The target presents a greasy pocket between helices, lined with phenylalanines and small aliphatic residues and edged by charged and polar side chains. Nearby, a loop offers exposed backbone groups, and aromatic residues stand close to the chain's end. A binder has to bury hydrophobic surface here without stranding the charges around it.

The target is a DUF3572 domain-containing protein from Rhodobacterales, and the binder is a nanobody. Everything below, structures and outcomes alike, is computed; nothing has been measured. Numbering runs sequentially along each chain, not by an antibody scheme.

Target sequence: MKNKEYAEVKALEALNWLSKNPDRLADFLHLNGASISDIFERSKDPEFLVFIIEYCLSSDEIAIECSYALSIKPEELMEILSLLPGGDSYNWT

Starting nanobody, the first working design: QVQLVESGGGLVQAGGSLRLSCAASGFIDGIFLAHWYRQAPGKEREWVAAIFIRSGVTHYADSVKGRFTISRDNAKNTVYLQMNSLKPEDTAVYYCNVRQRKGPFGAETYWGQGTQVTVSA

Here is the predicted structure of the unmutated complex.
Amino acid sequence: MKNKEYAEVKALEALNWLSKNPDRLADFLHLNGASISDIFERSKDPEFLVFIIEYCLSSDEIAIECSYALSIKPEELMEILSLLPGGDSYNWT
Amino acid sequence: QVQLVESGGGLVQAGGSLRLSCAASGFIDGIFLAHWYRQAPGKEREWVAAIFIRSGVTHYADSVKGRFTISRDNAKNTVYLQMNSLKPEDTAVYYCNVRQRKGPFGAETYWGQGTQVTVSA
């Protein structure tokens, strides 16, 4: 069973994978107009984790690499994204 | 501010097809990702499909793969969901949303009002 806590754990595993892959980390930062200090400042914000998974899903190649590191199927990344706390912060109407 | 309007829902027999549209207006610069979600009565919201606006990369929930296709027309600022081989289980209100970049690690999400899809046996 997958839930919000599972999704948060997997997103943190993805951040760890980025931290160990300098070229991907640099790409992630560039695409988000950000620096490493932004990661440190934002790492405890639930909405931050969403950007990590969105990055992984933005290219088939990145999705394959990330999912392999997380021991999941690439298809599961979208489910993880949809369960993250950032999705719950938006208003319905 | 982004406004989203879904359309194309309706009543259809099982096996039929519908095409949903989600038209975006307002300040749309920076929109990078669009989704379709659905919610059946008494059930939790369920993700259906996603498209990355720039690359065109698409993703689908297992329950709809092979039957549904998400696409976009950037000239019309519209995202589509083509739904084929519809089943009674697909009955739900369908919502689109978009994500718009708002600075370093910042984004806003905007939701439409939803469009009803009803599939009769």

## V57T + T109N

V57 sits in CDR2 and only grazes the target's L57, S58 and D60. T109, late in CDR3, packs against the target's Y90.

So, the V57T + T109N variant versus the working design: it is predicted to bind tighter. Both mutations are carried forward. T57 now hydrogen-bonds to the backbone of S58 and packs on S58 and S59, while N109 merely brushes S89. The new polar contact at 57 probably helps, though the pair was not separated.

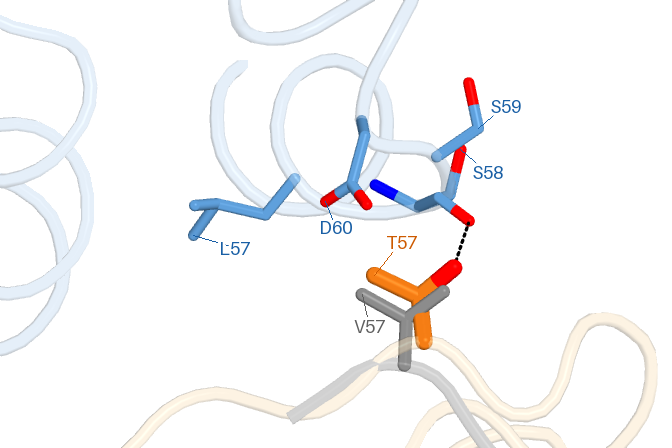
V57T beside the target's L57, S58, S59 and D60, with the old side chain in gray, the new one in orange and target residues in blue. Throughout, dashed lines are the polar contacts of just the one model drawn; the text counts only contacts that most of the models share.

## F32Y + F105N

F32, in CDR1, packs on the target's E54. F105, in CDR3, fills the greasy pocket, touching F28, N32, A34, D38, I39, F48 and F51, and its backbone hydrogen-bonds to R42.

Per the model, binding after F32Y + F105N, relative to the working design, moves sharply downward. The working design stands. No trustworthy pose emerges, so there are no new contacts to read. Asparagine is polar and smaller than phenylalanine, which likely suits a hydrophobic pocket poorly.

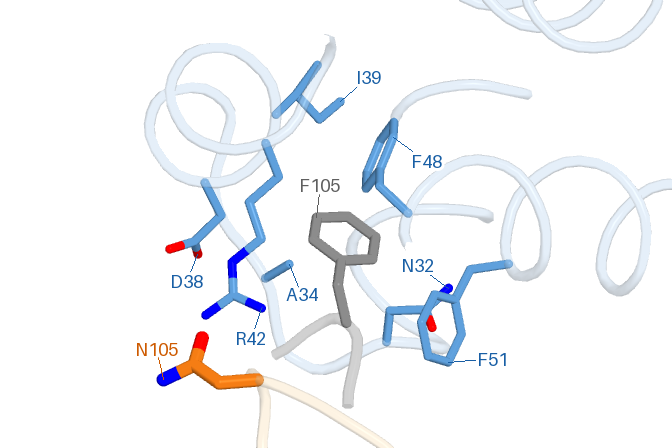
F105N laid onto the earlier design's pose, near the target's A34, I39, R42, F48 and F51.

## F52Q + S55L

Both residues are in CDR2. F52 packs on the target's E54, L57 and S58, and the side chain of S55 hydrogen-bonds to the backbone of S58.

Where F52Q + S55L is made, this binder's predicted affinity slips a long way. Neither mutation is kept. The model cannot place the candidate reliably. Glutamine lacks the aromatic surface of F52, a plausible part of the loss, but the two changes cannot be told apart.

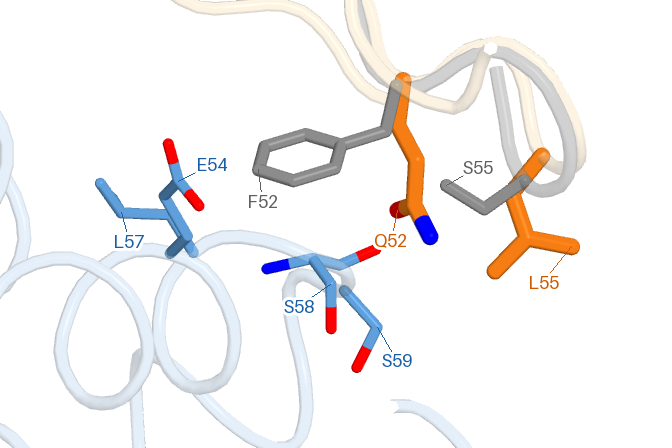
F52Q and S55L laid onto the earlier design's pose, near the target's E54, L57, S58 and S59.

## F32L + F105Y

The same two phenylalanines change again: F32 against the target's E54, and F105 in the pocket. This time the replacements stay closer to the originals, a leucine and a tyrosine.

So, the F32L + F105Y variant versus the working design: it is predicted to bind far weaker, and the working design is retained. The interface is not resolved with any confidence. Tyrosine keeps the ring but adds a polar hydroxyl, which may be costly among greasy neighbors.

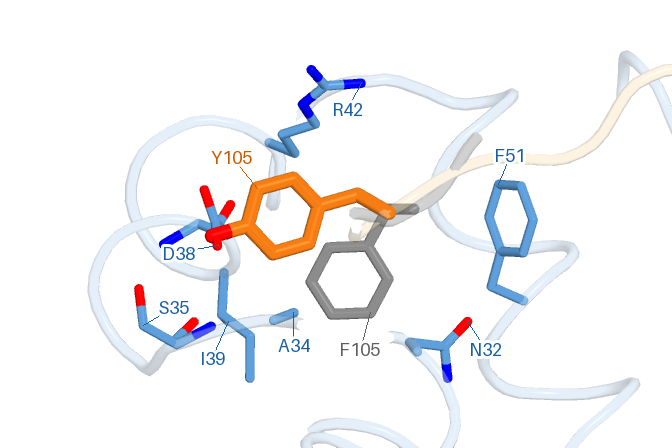
F105Y laid onto the earlier design's pose, near the target's A34, D38, I39, R42 and F51.

## F32V + G106P

F32 packs on the target's E54. G106, next to the pocket-filling F105 in CDR3, lightly touches F51.

Per the model, binding after F32V + G106P, relative to the working design, moves far downward. Both mutations are dropped. The predicted complex is too uncertain to interpret. Valine is smaller than phenylalanine and has no ring, so packing on E54 may suffer; the proline's share is unknown.

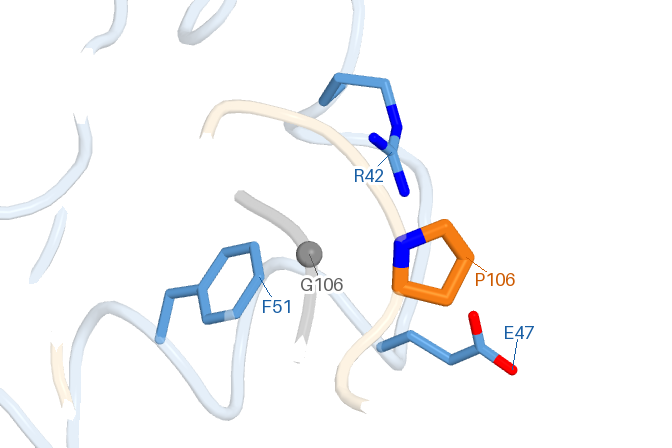
G106P near the target's R42, E47 and F51.

## L33N + E108T

L33, in CDR1, packs on the target's E54 beside F32. E108, in CDR3, has no lasting contact with the target.

Where L33N + E108T is made, this binder's predicted affinity drops heavily. The working design carries on unchanged. Again the model offers no dependable placement. Asparagine gives up the nonpolar surface of L33, which may matter more than a change at a residue that was not in steady contact.

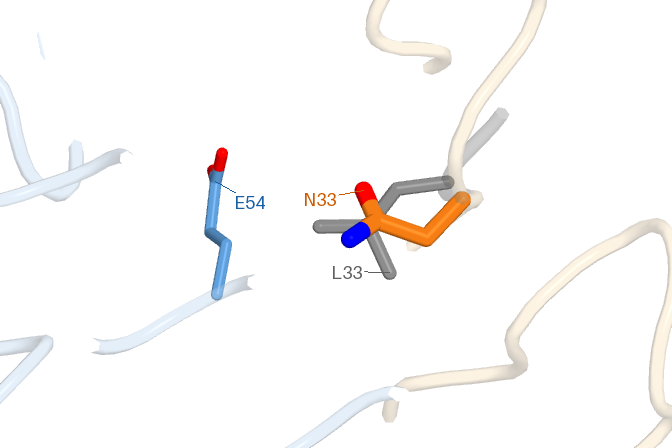
L33N laid onto the earlier design's pose, near the target's E54.

## T57A + R101W

T57, gained earlier, hydrogen-bonds to the backbone of the target's S58 and packs on S58 and S59. R101, in CDR3, hydrogen-bonds to N32 and to the backbone of L31.

So, the T57A + R101W variant versus the working design: it is predicted to bind much weaker, and neither mutation is adopted. The candidate's contacts cannot be read with confidence. Alanine's side chain cannot hydrogen-bond, and tryptophan removes a positive charge, so either change could contribute.

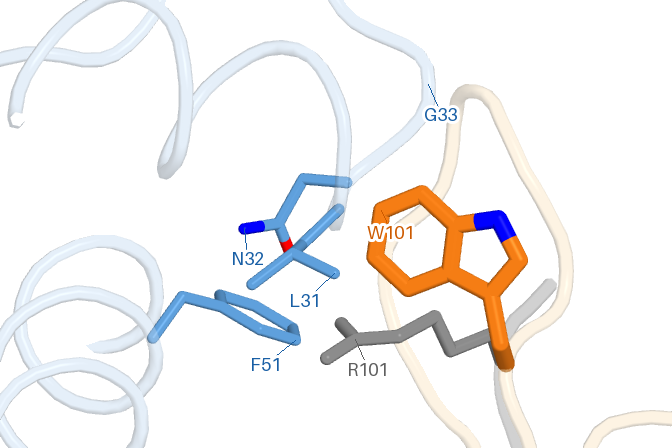
R101W laid onto the earlier design's pose, near the target's L31, N32, G33 and F51.

## R54S + F105H

R54, in CDR2, only skims the target's L31. F105 occupies the pocket as before.

Per the model, binding after R54S + F105H, relative to the working design, moves steeply downward. The working design keeps its place. No reliable pose is available. Histidine is aromatic but more polar than phenylalanine, a likely mismatch with the pocket's nonpolar lining.

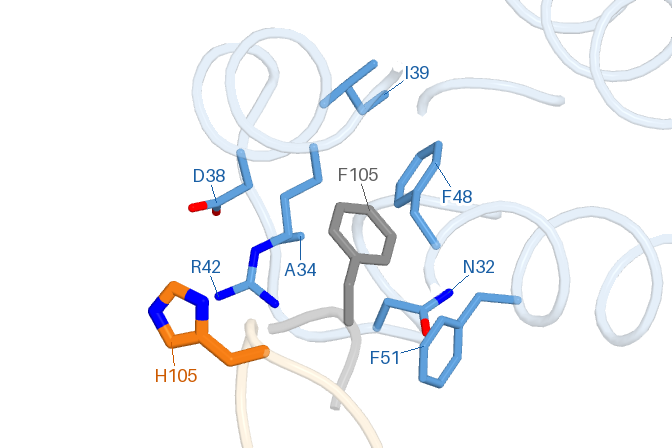
F105H laid onto the earlier design's pose, near the target's A34, D38, I39, F48 and F51.

## R99V + F105G

R99, in CDR3, packs on the target's E54 and forms a salt bridge with it. F105 still fills the pocket.

Where R99V + F105G is made, this binder's predicted affinity falls greatly. Both mutations are set aside. The model does not settle on a believable complex. Valine has no charge to pair with E54, and glycine has no side chain to fill the pocket; both losses are plausible causes.

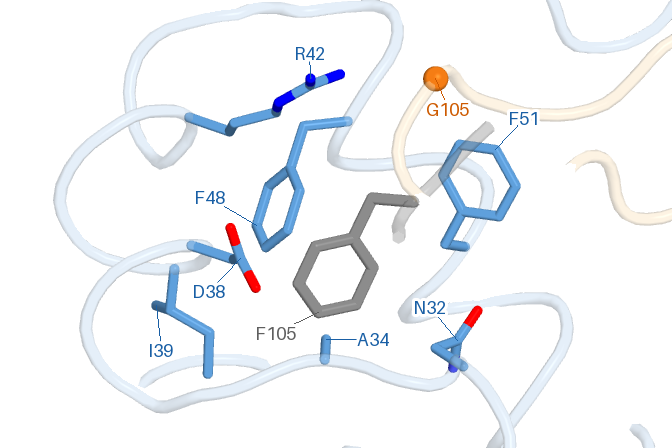
F105G laid onto the earlier design's pose, near the target's A34, I39, R42, F48 and F51.

## R54E + S55G

These CDR2 neighbors do different jobs: R54 skims the target's L31, while S55 hydrogen-bonds through its side chain to the backbone of S58.

So, the R54E + S55G variant versus the working design: it is predicted to bind tighter, and both mutations join the working design. E54 of the binder still only skims L31, and G55 has no steady contact. A hydrogen bond has gone, so the listed contacts do not explain the gain.

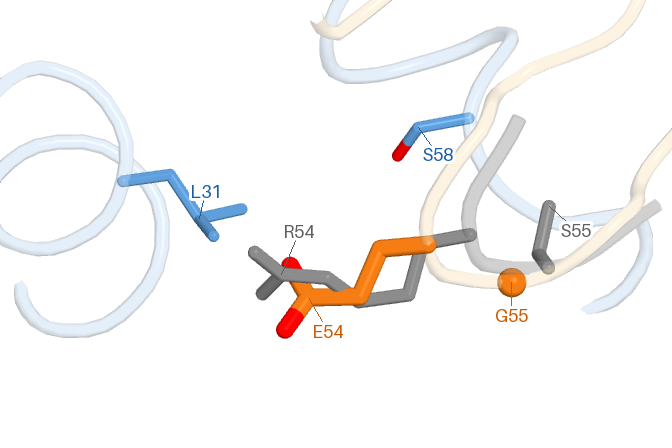
R54E and S55G near the target's L31 and S58.

## L33I + R101I

L33 now lightly touches the target's E54 and Y90. R101 hydrogen-bonds to N32 and to the backbone of L31, and also packs on N32.

Per the model, binding after L33I + R101I, relative to the working design, moves far downward, so the working design remains. No pose can be trusted. Leucine and isoleucine are alike in size and greasiness, so the loss of R101's polar, charged side chain is the likelier problem.

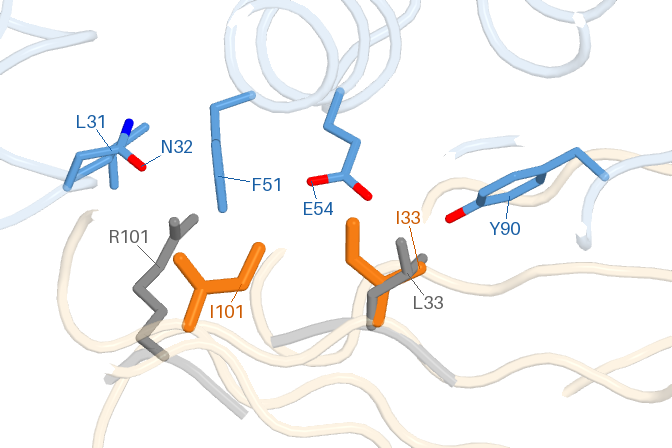
L33I and R101I laid onto the earlier design's pose, near the target's L31, N32, E54 and Y90.

## H59V + R101I

H59, in CDR2, hydrogen-bonds to the backbone of the target's L57 and packs on L57 and M78. R101 makes the same contacts with L31 and N32 as before.

Where H59V + R101I is made, this binder's predicted affinity slips by a large margin. Neither mutation is carried forward. The binder settles in a different pose, with V59 on L29 and I101 on L12 and E13. Both new side chains are nonpolar and cannot replace the hydrogen bonds, which may be why the original placement is lost.

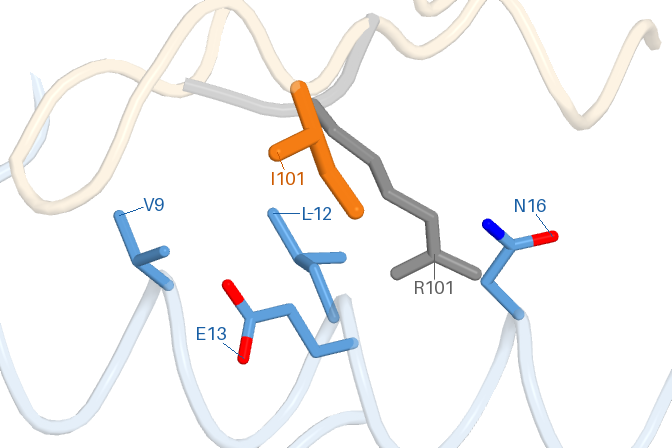
R101I in the new pose, with the old binder laid onto it, near the target's V9, L12, E13 and N16.

## F32N + T57V

F32 packs on the target's E54. T57 hydrogen-bonds to the backbone of S58 and packs on S58 and S59.

So, the F32N + T57V variant versus the working design: it is predicted to bind far weaker, and the working design holds. N32 of the binder hardly meets E54, and V57 keeps only S58. Y95 gains packing on W92, but H35 loses Y90 and Y37 loses its bond to the backbone of S89. Valine's inability to hydrogen-bond likely contributes.

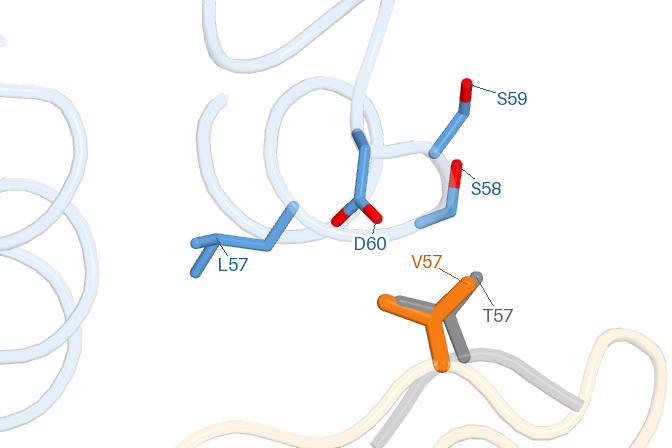
T57V near the target's L57, S58, S59 and D60.

## E54G + P104Y

The binder's E54 skims the target's L31. P104, in CDR3 beside F105, packs on A34 and D38.

Per the model, binding after E54G + P104Y, relative to the working design, moves strongly downward. Both mutations are discarded. The pose shifts: Y104 packs on E75, G54 grazes D88, and H35 and Y37 lose their contacts with Y90 and S89. Tyrosine's greater bulk may not fit where proline sat.

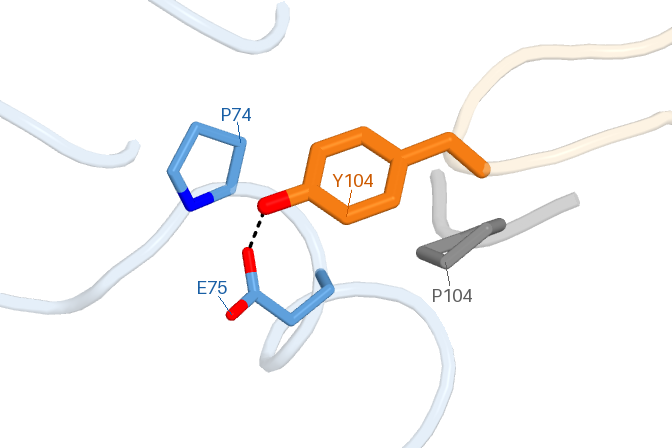
P104Y in the new pose, with the old binder laid onto it, near the target's P74 and E75.

## E54D + G106I

The binder's E54 touches the target's L31 only lightly. G106 has similarly faint contact with R42 and F51.

Where E54D + G106I is made, this binder's predicted affinity climbs, and both mutations enter the working design. I106 packs on R42, while D54 has no steady contact. R45 gains a hydrogen bond to the backbone of Y90, but Y37 loses S89 and F105's backbone loses its bond to R42. Isoleucine's added nonpolar surface is a reasonable, unisolated explanation.

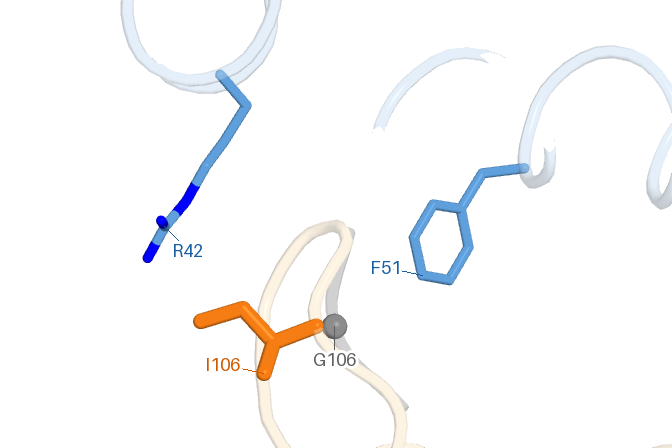
G106I near the target's R42 and F51.

## P104Y + N109S

P104 packs on the target's A34 and D38. N109 has no steady contact.

So, the P104Y + N109S variant versus the working design: it is predicted to bind weaker, and the working design is kept. Y104 packs on G33 and A34, and its backbone hydrogen-bonds to R42; S109 stays uninvolved. Meanwhile R99 loses its packing on E54 and R101 its bond to N32. The bulkier tyrosine may disturb these neighbors.

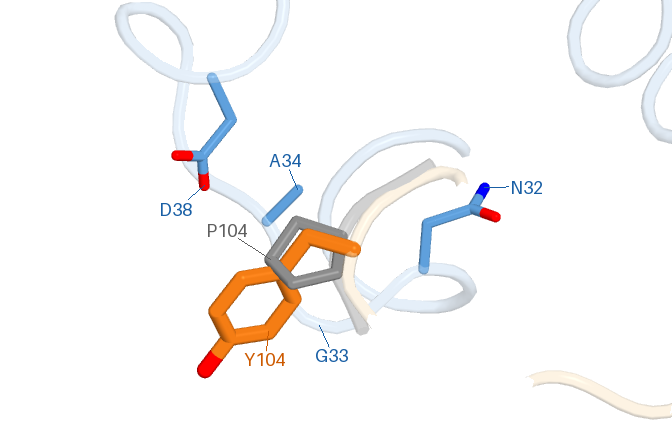
P104Y near the target's N32, G33, A34 and D38.

## T57Y + I106W

T57 hydrogen-bonds to the backbone of the target's S58 and packs on S58 and S59. I106 packs on R42.

Per the model, binding after T57Y + I106W, relative to the working design, moves markedly downward, by a wide margin. Neither mutation is retained. Y57 still packs on both serines but loses the hydrogen bond; W106 only grazes R42 and F51, and R45 loses the backbone of Y90. Tryptophan's extra size appears not to buy better packing.

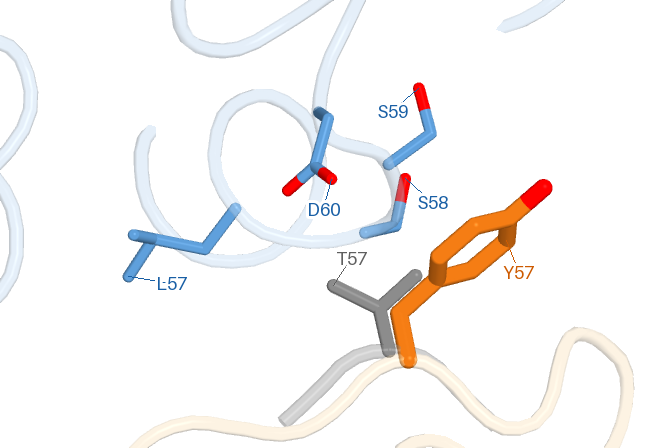
T57Y near the target's L57, S58, S59 and D60.

## I106Y + A107I

I106 packs on the target's R42, and its CDR3 neighbor A107 packs on F51.

Where I106Y + A107I is made, this binder's predicted affinity slips. The working design is unaltered. Y106 touches R42 and F51 only faintly, while I107 still packs on F51. P104 gains G33 and F105's backbone regains R42, but R101 loses N32. The weaker contact from the larger, more polar tyrosine may outweigh the gains.

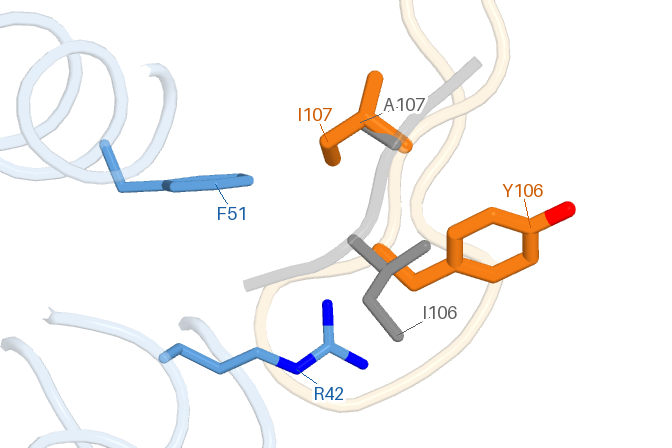
I106Y and A107I near the target's R42 and F51.

## R99S + R101H

R99 packs on the target's E54 and forms a salt bridge with it. R101 hydrogen-bonds to N32 and to the backbone of L31.

So, the R99S + R101H variant versus the working design: it is predicted to bind far weaker, and both arginines stay. S99 has no steady contact, H101 barely reaches N32, and R45 loses its bond to the backbone of Y90. Uncharged serine cannot form the salt bridge with E54, a likely part of the loss.

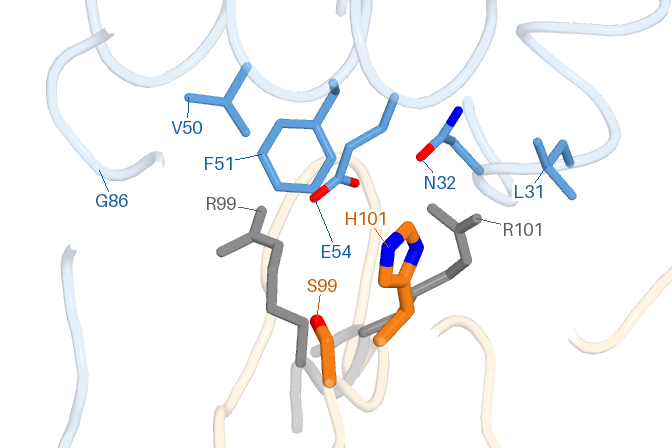
R99S and R101H near the target's L31, N32, E54 and G86.

## The resulting design

The best design overall is the working design that emerged from E54D + G106I. Relative to the start it carries R54D, S55G, V57T, G106I and T109N, and it is predicted to bind far better.

Final sequence: QVQLVESGGGLVQAGGSLRLSCAASGFIDGIFLAHWYRQAPGKEREWVAAIFIDGGTTHYADSVKGRFTISRDNAKNTVYLQMNSLKPEDTAVYYCNVRQRKGPFIAENYWGQGTQVTVSA

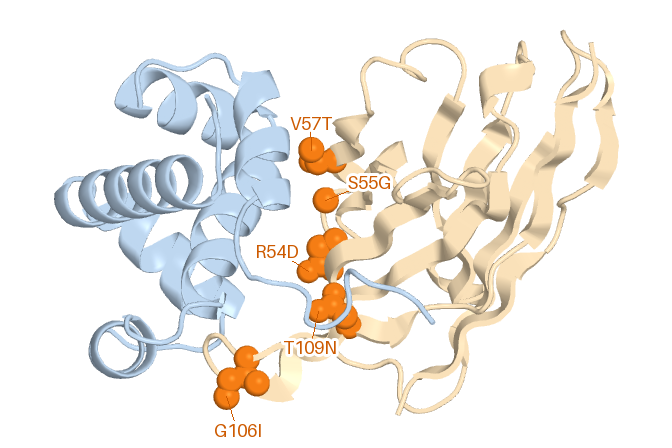
The whole final complex, with the target in pale blue, the binder in pale orange, and the side chains that differ from the start as orange spheres.

## What this target wants from a binder

The predictions favor a large, nonpolar aromatic at 105 to fill the pocket around F28, A34, I39, F48 and F51. Asparagine, tyrosine, histidine and glycine all accompany large predicted losses there, though always with a second mutation. Beside it, isoleucine at 106 is favored for packing on R42; proline, tryptophan and tyrosine appear only in weaker candidates. Proline at 104 is also favored over tyrosine.

Around the target's E54, the model favors positive charge at 99 and nonpolar side chains at 32 and 33. Arginine at 101 suits N32 and the backbone of L31; tryptophan, isoleucine and histidine there all come with large losses. In CDR2, threonine at 57 and histidine at 59 supply hydrogen bonds to backbone groups, and phenylalanine at 52 supplies packing.

Positions 54 and 55 tolerate change, and the improved designs carry an acidic residue and a glycine there, for reasons the contacts do not reveal. The main things to avoid are polar or undersized replacements in the pocket, loss of the arginines, and bulk at 104 or 106. Because mutations came in pairs, these are leanings rather than isolated effects.